Variants of a minibinder against a pyridoxamine 5'-phosphate oxidase N-terminal domain-containing protein

The target was a pyridoxamine 5'-phosphate oxidase N-terminal domain-containing protein from Actinomycetes.

Target sequence: MPLTSEQRQEFLAGPQLASLAVTGLDGRGPLTVPIWYQYRPGDELWVITGAESQKLRHIQAAGRFSLVAQRLEPTVRYVSVEGPVTRIEPMSEAQSREMAARFLPAASVEGYLRAAEQFGEQVVVFMRPEHWLSADLGSPGQP

Starting binder sequence: SEDEKEAKYIIKKLKEADNRLYDDDNDEEAQKIVDEYLEKFVRWVARDGGGPVTDEDRKLLAVIPELL

The two are predicted to dock like this:
């Protein structure tokens, strides 16, 4: 069953397992990797990546990327979104903390943030969601 | 500090190995480094909780976009 606009935005607003996909370079297929993301309904979606990462190199060349978020419980559901990059900014400590707290158990957040100090320069990439795909496949034989 | 130096070393090894694998996915040495040092990273992050790294910690920490 397709999701309504409200349902797909609400799903993406939660901290779902997600993958980024971006046009490949040098004749290769798309770069596809797991990624943490932040999204609030009505706002731009954003991700964090290293200033010298393959992810950023690909994103800058393409000017856009796709993201798919999915879950298996309580029902099988996915939301896919793609659109143009609107801005790239240096990552703030608050953004790093917000993302880590969204995806990590509370006990792991401070350890992760100390490790993140060693990641080198990080940027935040904002994307405007333009095109959406979504489905909920339920759980056959279950309520 | 010794903690900071350890984290820096782990991250350096992972970044270098990941870049090698992007260029050559048959780089067995780089793959072994990723396999070893990802576990070390997860343990380093989780140790501030005072307990051993659980299977649940591994599931959450295995999705670390800034590193991979």
């Amino acid at each position: 069953m397709p999701l309504t606009s409200e349902q797909r935005q609400e799903f993406l607003a939660g901290p779902q397992l997600a993958s980024l996909a971006v046009t490949g370079l040098d004749g290769r297929g798309p770069l596809t990797v797991p990624i943490w993301y932040q999204y609030r309904p009505g706002d731009e979606l954003w991700v964090i990546t290293g200033a010298e990462s393959q992810k950023l190199r690909h994103i800058q060349a393409a000017g856009r990327f796709s993201l798919v978020a999915q879950r298996l419980e309580p029902t099988v559901r996915y939301v896919s979104v793609e659109g143009p990059v609107t801005r790239i900014e240096p990552m703030s400590e608050a953004q790093s903390r917000e993302m880590a707290a969204r995806f990590l158990p509370a006990a792991s957040v401070e350890g992760y943030l100390r490790a993140a100090e060693q990641f080198g320069e990080q940027v935040v990439v904002f994307m405007r969601p333009e095109h959406w795909l979504s489905a909920d496949l339920g759980s056959p034989g279950q309520p | 500090s010794e903690d900071e130096k350890e984290a820096k070393y782990i991250i350096k090894k992972l970044k270098e190995a990941d870049n090698r694998l992007y260029d050559d996915d048959n780089d067995e040495e780089a793959q072994k480094i990723v396999d070893e040092y990802l576990e070390k990273f997860v343990r380093w992050v989780a140790r501030d909780g005072g307990g051993p790294v659980t299977d649940e910690d591994r599931k959450l920490l295995a999705v670390i976009p800034e590193l991979l």

All structures and binding effects described here were predicted by computation, and none was measured in a lab.

1. The first design changed G to S at position 49, in the binder's second helix, where the glycine had only grazed target A107. Predicted binding was much stronger than for the start, making this the running best. The serine rested against A107, while binder Y22 gained hydrogen bonds to target D26 and R57, and binder V63 reached target P34. A small side chain probably filled a gap, and replacing a flexible glycine may also have steadied the helix.

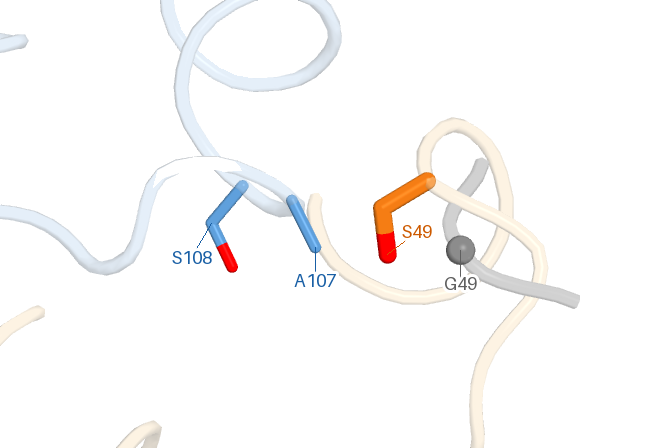
G to S at binder position 49, with the old residue in gray, the new one in orange, and target A107 and S108 in blue. These views use one predicted model apiece and draw its polar contacts as dashes; the text follows the consensus of the predictions, so the two can differ.

2. E to L at position 4 was paired with F to M at position 41. In helix 1, E4 had sat near the like charge of target E117, and in helix 2, F41 had packed against target Y112, A115 and F119. The design ranked far lower than the running best. L4 met target Q118, but M41 kept only a faint contact with A115. Losing the aromatic ring likely outweighed any relief from charge repulsion, although neither mutation was tested alone.

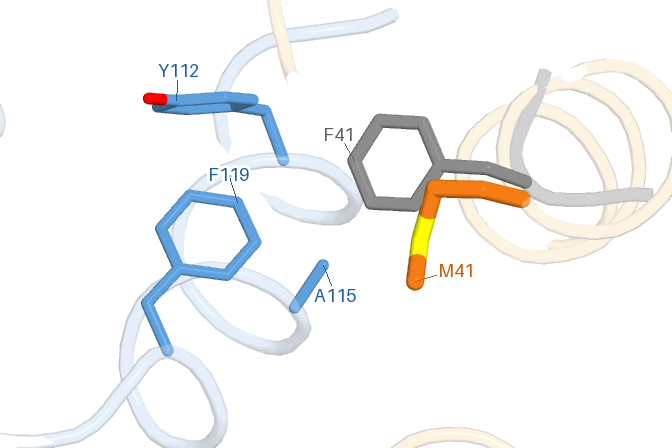
F to M at binder position 41, with target Y112, A115 and F119.

3. Next came D to M at position 48 and I to V at position 64. D48 had touched target G111 and formed a salt bridge with target R114, while I64, in helix 3, had lain against target W36, Y112 and F119. Computed binding went up, and both mutations were carried forward. M48 packed along R114, and V64 had no lasting target contact. Binder E4 and E66 gained salt bridges to target R114 and K55 respectively, and binder S49 now hydrogen-bonded to the target backbone at A107. These polar contacts may explain the gain, which cannot be assigned to either mutation.

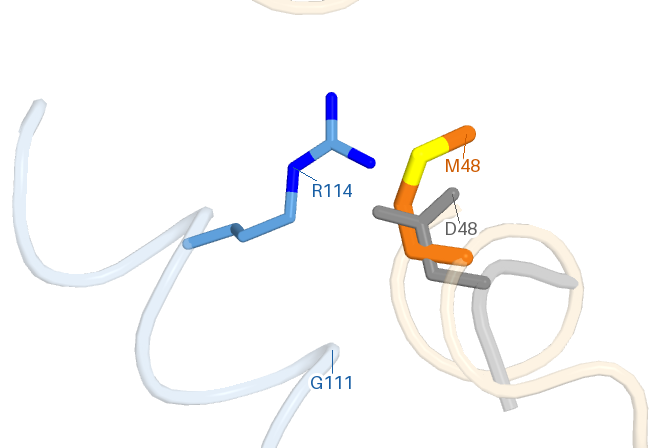
D to M at binder position 48, beside target G111 and R114.

4. The mutation V to D at position 63 replaced a helix 3 residue that had rested on target P34 and W36. Predicted affinity was lower, so the valine stayed. The aspartate kept P34 but lost W36, and the salt bridges from binder E4 and E66 disappeared. A carboxylate is costly to strip of water, and these largely nonpolar rings probably offered little in return.

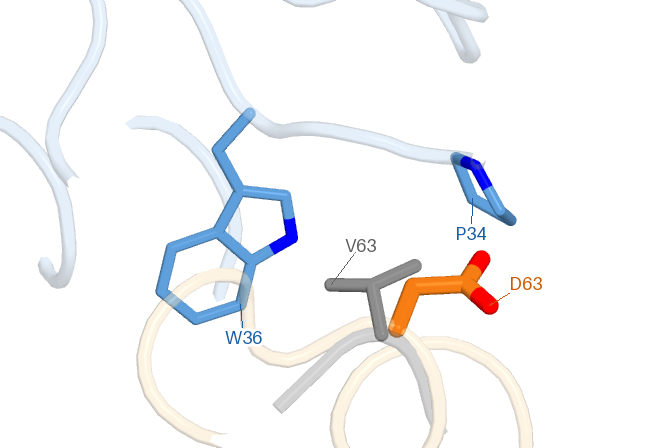
V to D at binder position 63, with target P34 and W36.

5. This design combined I to Q at position 11 with F to V at position 41. I11, in helix 1, had contacted target Q118 and F119, and F41 had spanned target Y112, A115 and F119. Computed binding went down sharply, and the pair was dropped. Q11 lay against target F119 and G120, while V41 reached only F119. Binder K15 gained a salt bridge to target E52 but lost its hydrogen bond to the F119 backbone. Thinner hydrophobic packing around F119 was the likely cost.

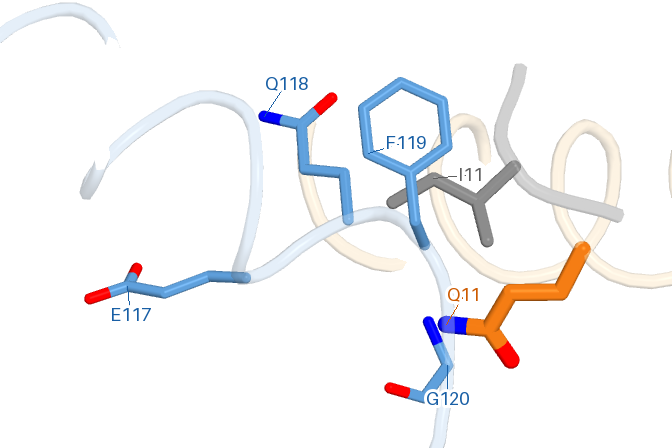
I to Q at binder position 11, with the old binder overlaid on the new pose near target E117, Q118, F119 and G120.

6. F to V at position 41 was then made alone, removing the ring that had contacted target Y112, A115 and F119. Predicted binding was far weaker than for the running best. The valine held no steady contact with the target, and binder Y22 lost its hydrogen bond to target H58. This mutation was thus enough for a large loss without any change at position 11, probably because valine was too short to span the patch.

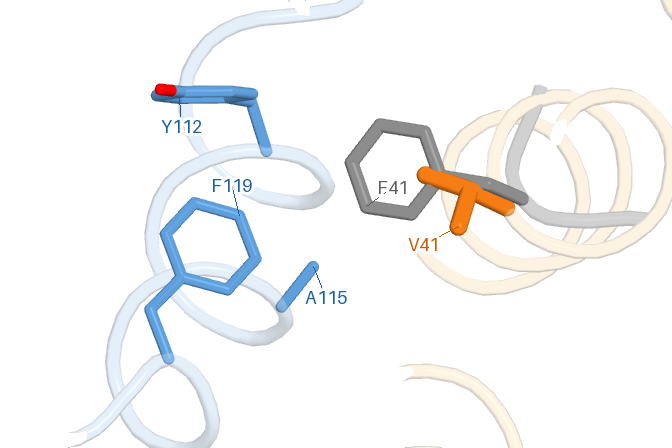
F to V at binder position 41, with target Y112, A115 and F119.

7. Near the start of helix 1, D to E at position 3 lengthened a side chain that had only brushed target R114. The ranking was essentially unchanged, and the running best stayed. The glutamate likewise only brushed R114, while binder E4 lost its salt bridge to that residue. Keeping the same charge at the rim of the interface apparently mattered little.

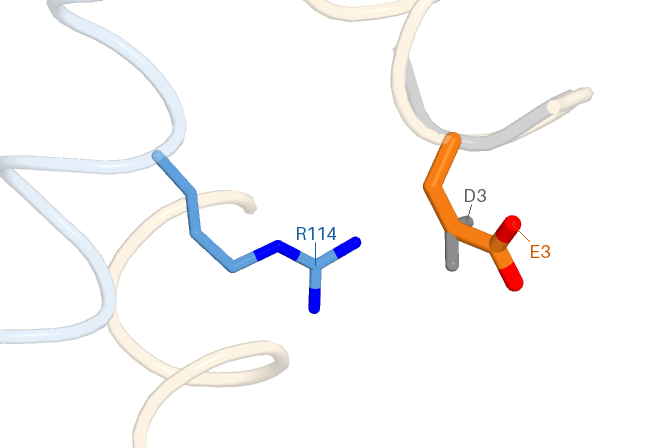
D to E at binder position 3, near target R114.

8. K to L at position 15 came with L to W at position 67. K15 had hydrogen-bonded to the backbone of target F119. L67, in helix 3, had touched target W36 and Y112 and used its backbone to bond to target Q122. The pair was predicted to impair binding and was not kept. L15 hardly reached F119, while W67 lay on target I35 and W36 and made backbone hydrogen bonds to target T49 and K55. Leucine cannot replace lysine's side-chain hydrogen bond, and the bulky tryptophan may have shifted the binder's tail, so either could have been responsible.

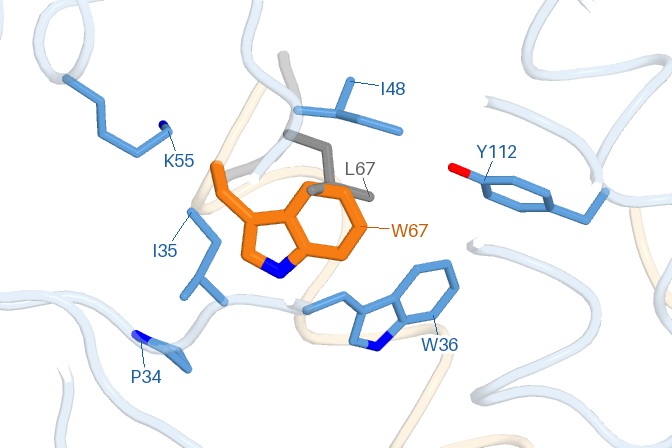
L to W at binder position 67, among target P34, I35, W36, I48, K55 and Y112.

9. In helix 2, V to M at position 45 altered a residue seated against target G111 and Y112. The design ranked lower and was set aside. Methionine touched the same two residues, but binder F41 lost its contact with Y112. A glycine lets a neighboring helix approach closely, so the longer side chain may have crowded a space that suited valine.

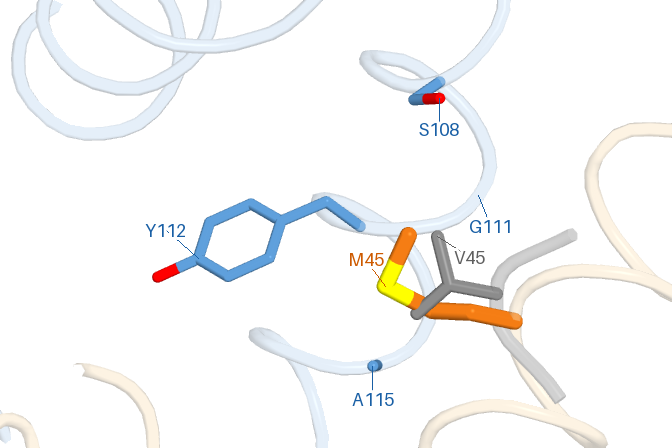
V to M at binder position 45, with target S108, G111, Y112 and A115.

10. The next mutation was L to I at position 60, where the helix 3 leucine had leaned on target L104. Predicted affinity was about the same, and leucine was retained. Isoleucine contacted target W36 and F103 as well as L104. This hydrophobic patch seemed to accept either isomer, and touching more residues brought no clear benefit.

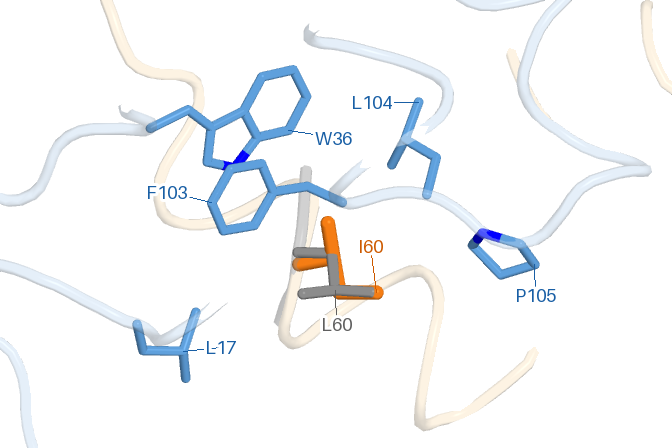
L to I at binder position 60, with target L17, W36, F103, L104 and P105.

11. I to V at position 11 was combined with D to L at position 57. I11 had packed against target Q118 and F119, and D57, in helix 3, had skimmed target P105 and S108. Predicted binding was stronger, and this became the running best. V11 kept both contacts, L57 only grazed S108, and binder L61 gained packing against target Y112. Removing a charge may have helped helix 3 settle, but the contacts at the mutated positions did not explain the gain.

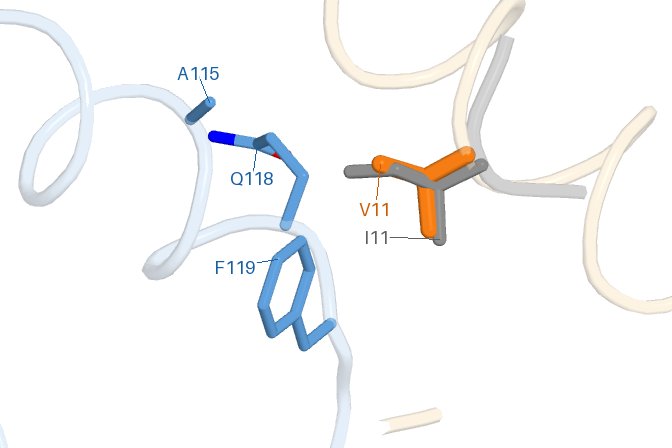
I to V at binder position 11, with target A115, Q118 and F119.

12. This design carried M to R at position 48 and L to A at position 61. M48 had lain along target R114, and L61 against target L104 and Y112. Computed binding hardly moved, and neither mutation was kept. R48 touched target G111, A61 had no stable target contact, and binder L67 picked up Y112. That substitute packing may have softened the loss of the leucine, or the two mutations may have offset each other.

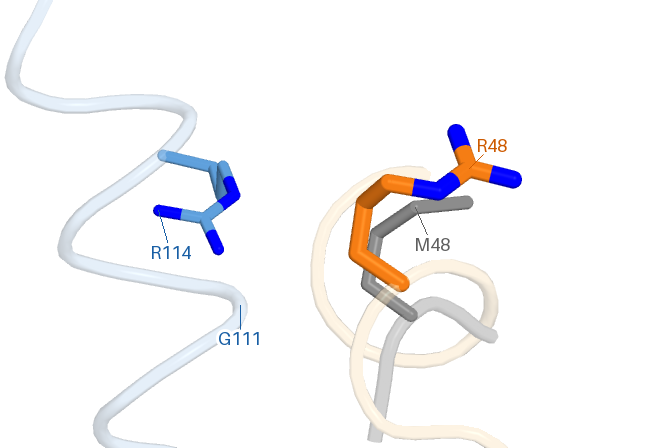
M to R at binder position 48, beside target G111 and R114.

13. A to I at position 7 was tried with G to T at position 51. A7, in helix 1, had made glancing contact with target A115 and Q118, while G51, in the loop after helix 2, had no consistent target partner. The design ranked higher and became the running best. I7 packed against A115, and T51 lightly touched target A107 and S108. The larger hydrophobic side chain plausibly filled space beside A115, though a less flexible loop could also have contributed.

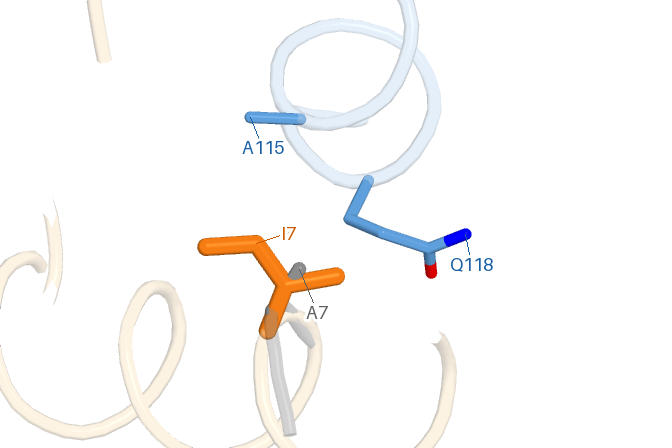
A to I at binder position 7, with target A115 and Q118.

14. V to Q at position 11 and F to Q at position 41 were made together. V11 had contacted target Q118 and F119, and F41 had covered target Y112, A115 and F119. Predicted affinity was far lower, and the running best stood. The binder could not be placed reliably on the target, so no new contacts could be read. Polar amides were probably a poor match for the nonpolar surface around F119.

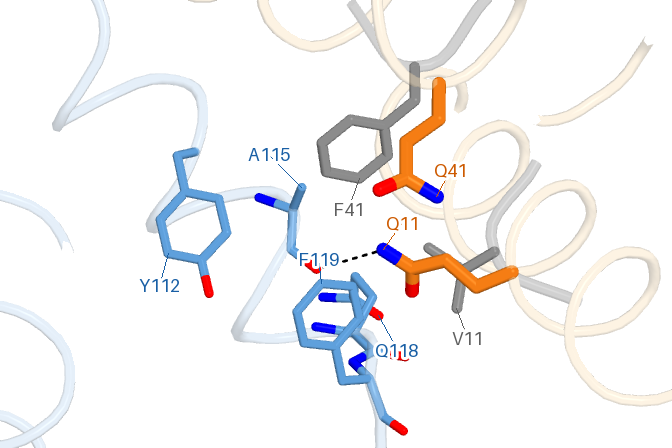
V to Q at binder position 11 and F to Q at position 41, with target Y112, A115, Q118 and F119.

15. Helix 2 received V to K at position 45 and M to L at position 48. V45 had sat on target G111 and Y112, and M48 on target R114. The pair was predicted to impair binding severely and was discarded. No trustworthy bound arrangement emerged. A long, charged lysine in the close space by G111 was a plausible cause, but its effect was not separated from that of the leucine.

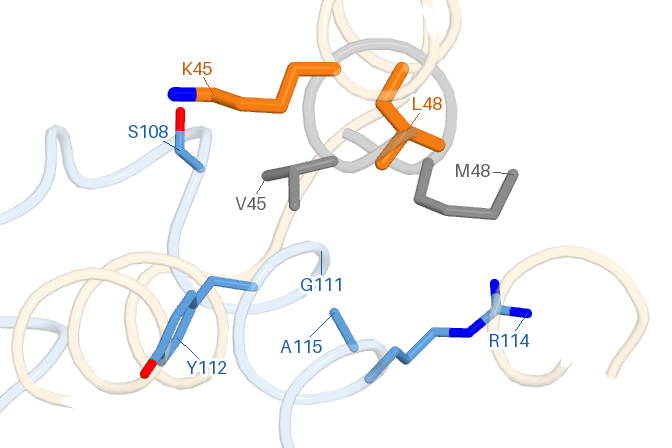
V to K at binder position 45 and M to L at position 48, overlaid on the earlier design's pose with target S108, G111, Y112, R114 and A115.

16. Near the binder's C-terminus came E to V at position 66. E66 had touched target V33 and P34 and held target K55 through both a salt bridge and a backbone hydrogen bond. Predicted binding stayed roughly level, so the glutamate remained. Valine packed against V33 and K55 and kept the backbone bond, and binder V63 regained P34. Nonpolar packing apparently made up for the salt bridge, or that bridge was worth little.

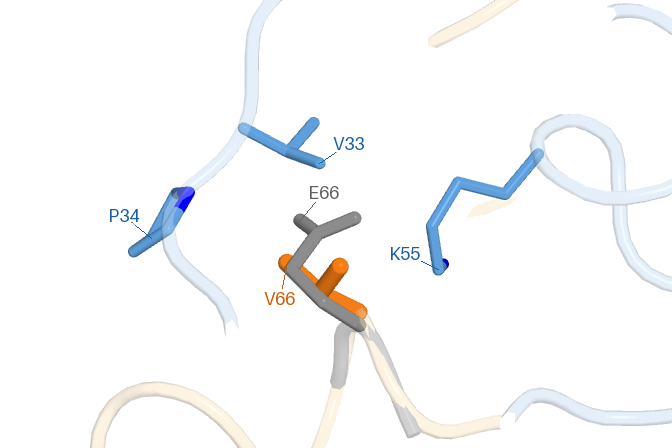
E to V at binder position 66, with target V33, P34 and K55.

17. S to M at position 49 replaced the serine that had hydrogen-bonded to the backbone of target A107. Computed binding went down, and serine was kept. Methionine touched target A107, E110 and G111 without that bond, while binder L60 and L61 lost contact with target L104 and W36 respectively. The extra bulk may have eased helix 3 away from the target, adding to the cost of the missing hydroxyl.

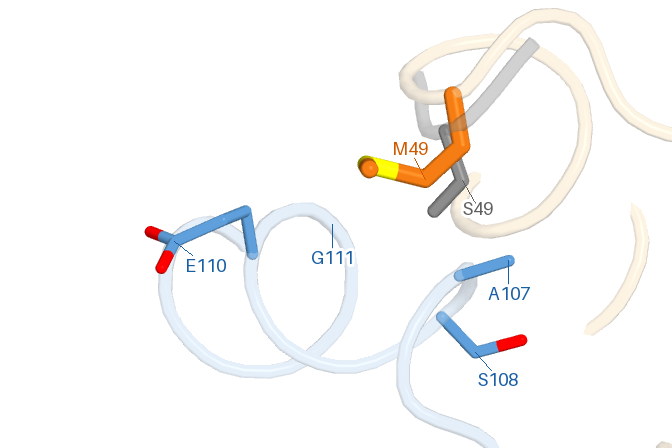
S to M at binder position 49, with target A107, S108, E110 and G111.

18. V to N at position 45 was paired with T to M at position 51. V45 had packed against target G111 and Y112, and T51 had just reached target A107 and S108. The design ranked lower than the running best and was not kept. M51 made fuller contact with A107 and S108, but N45 only skimmed S108, G111 and Y112, and binder L60 and L61 lost some packing. A polar residue at position 45 probably cost more than the loop contact returned, though the two were not tested separately.

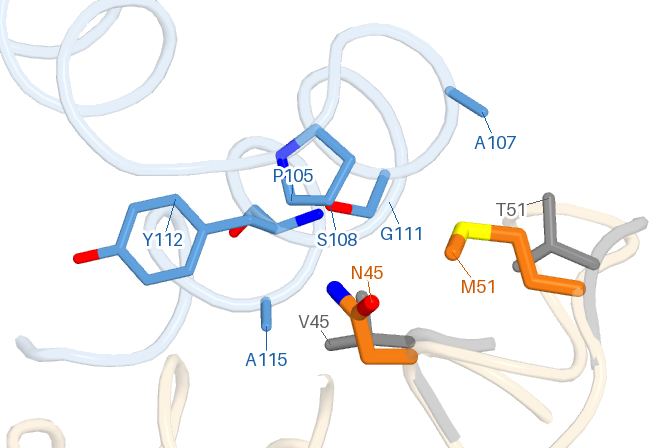
V to N at binder position 45 and T to M at position 51, with target P105, A107, S108, G111, Y112 and A115.

The best overall was design 13, which ranked far higher than the start and had a confidently predicted interface. It carried A to I at position 7, I to V at 11, D to M at 48, G to S at 49, G to T at 51, D to L at 57 and I to V at 64.

Final binder sequence: SEDEKEIKYIVKKLKEADNRLYDDDNDEEAQKIVDEYLEKFVRWVARMSGTPVTDELRKLLAVVPELL

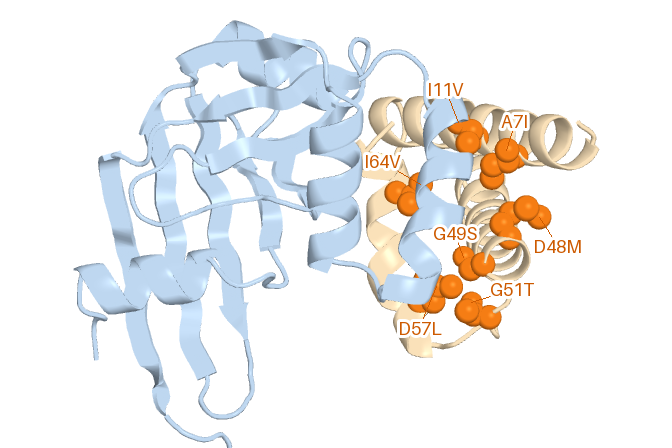
The whole final complex, with the target in pale blue, the binder in pale orange and the side chains that differ from the start as orange spheres.

Above all, the predictions favored hydrophobic cover for the target helix bearing G111, Y112, A115 and F119. On the binder, that meant an aromatic ring at position 41, a compact nonpolar residue at 45 and aliphatic side chains at 7 and 11, with W44 and M48 lying against target R114. Binder position 49 did best with serine, which was small and could bond to the target backbone at A107. The preferences at 7, 11 and 48 were less certain because they came only from paired mutations.

The favored design also set binder L60, L61, V63 and L67 against the target patch around W36 and L104. Binder K15 bonded to the backbone of target F119, and binder Y22, which was never varied, engaged target R28, Q54, R57 and H58. The substitutions tried at binder positions 3, 60 and 66 were tolerated. The predictions argued against giving up the ring at binder position 41, putting a long or polar side chain at 45, adding bulk beyond serine at 49, or placing a negative charge at 63.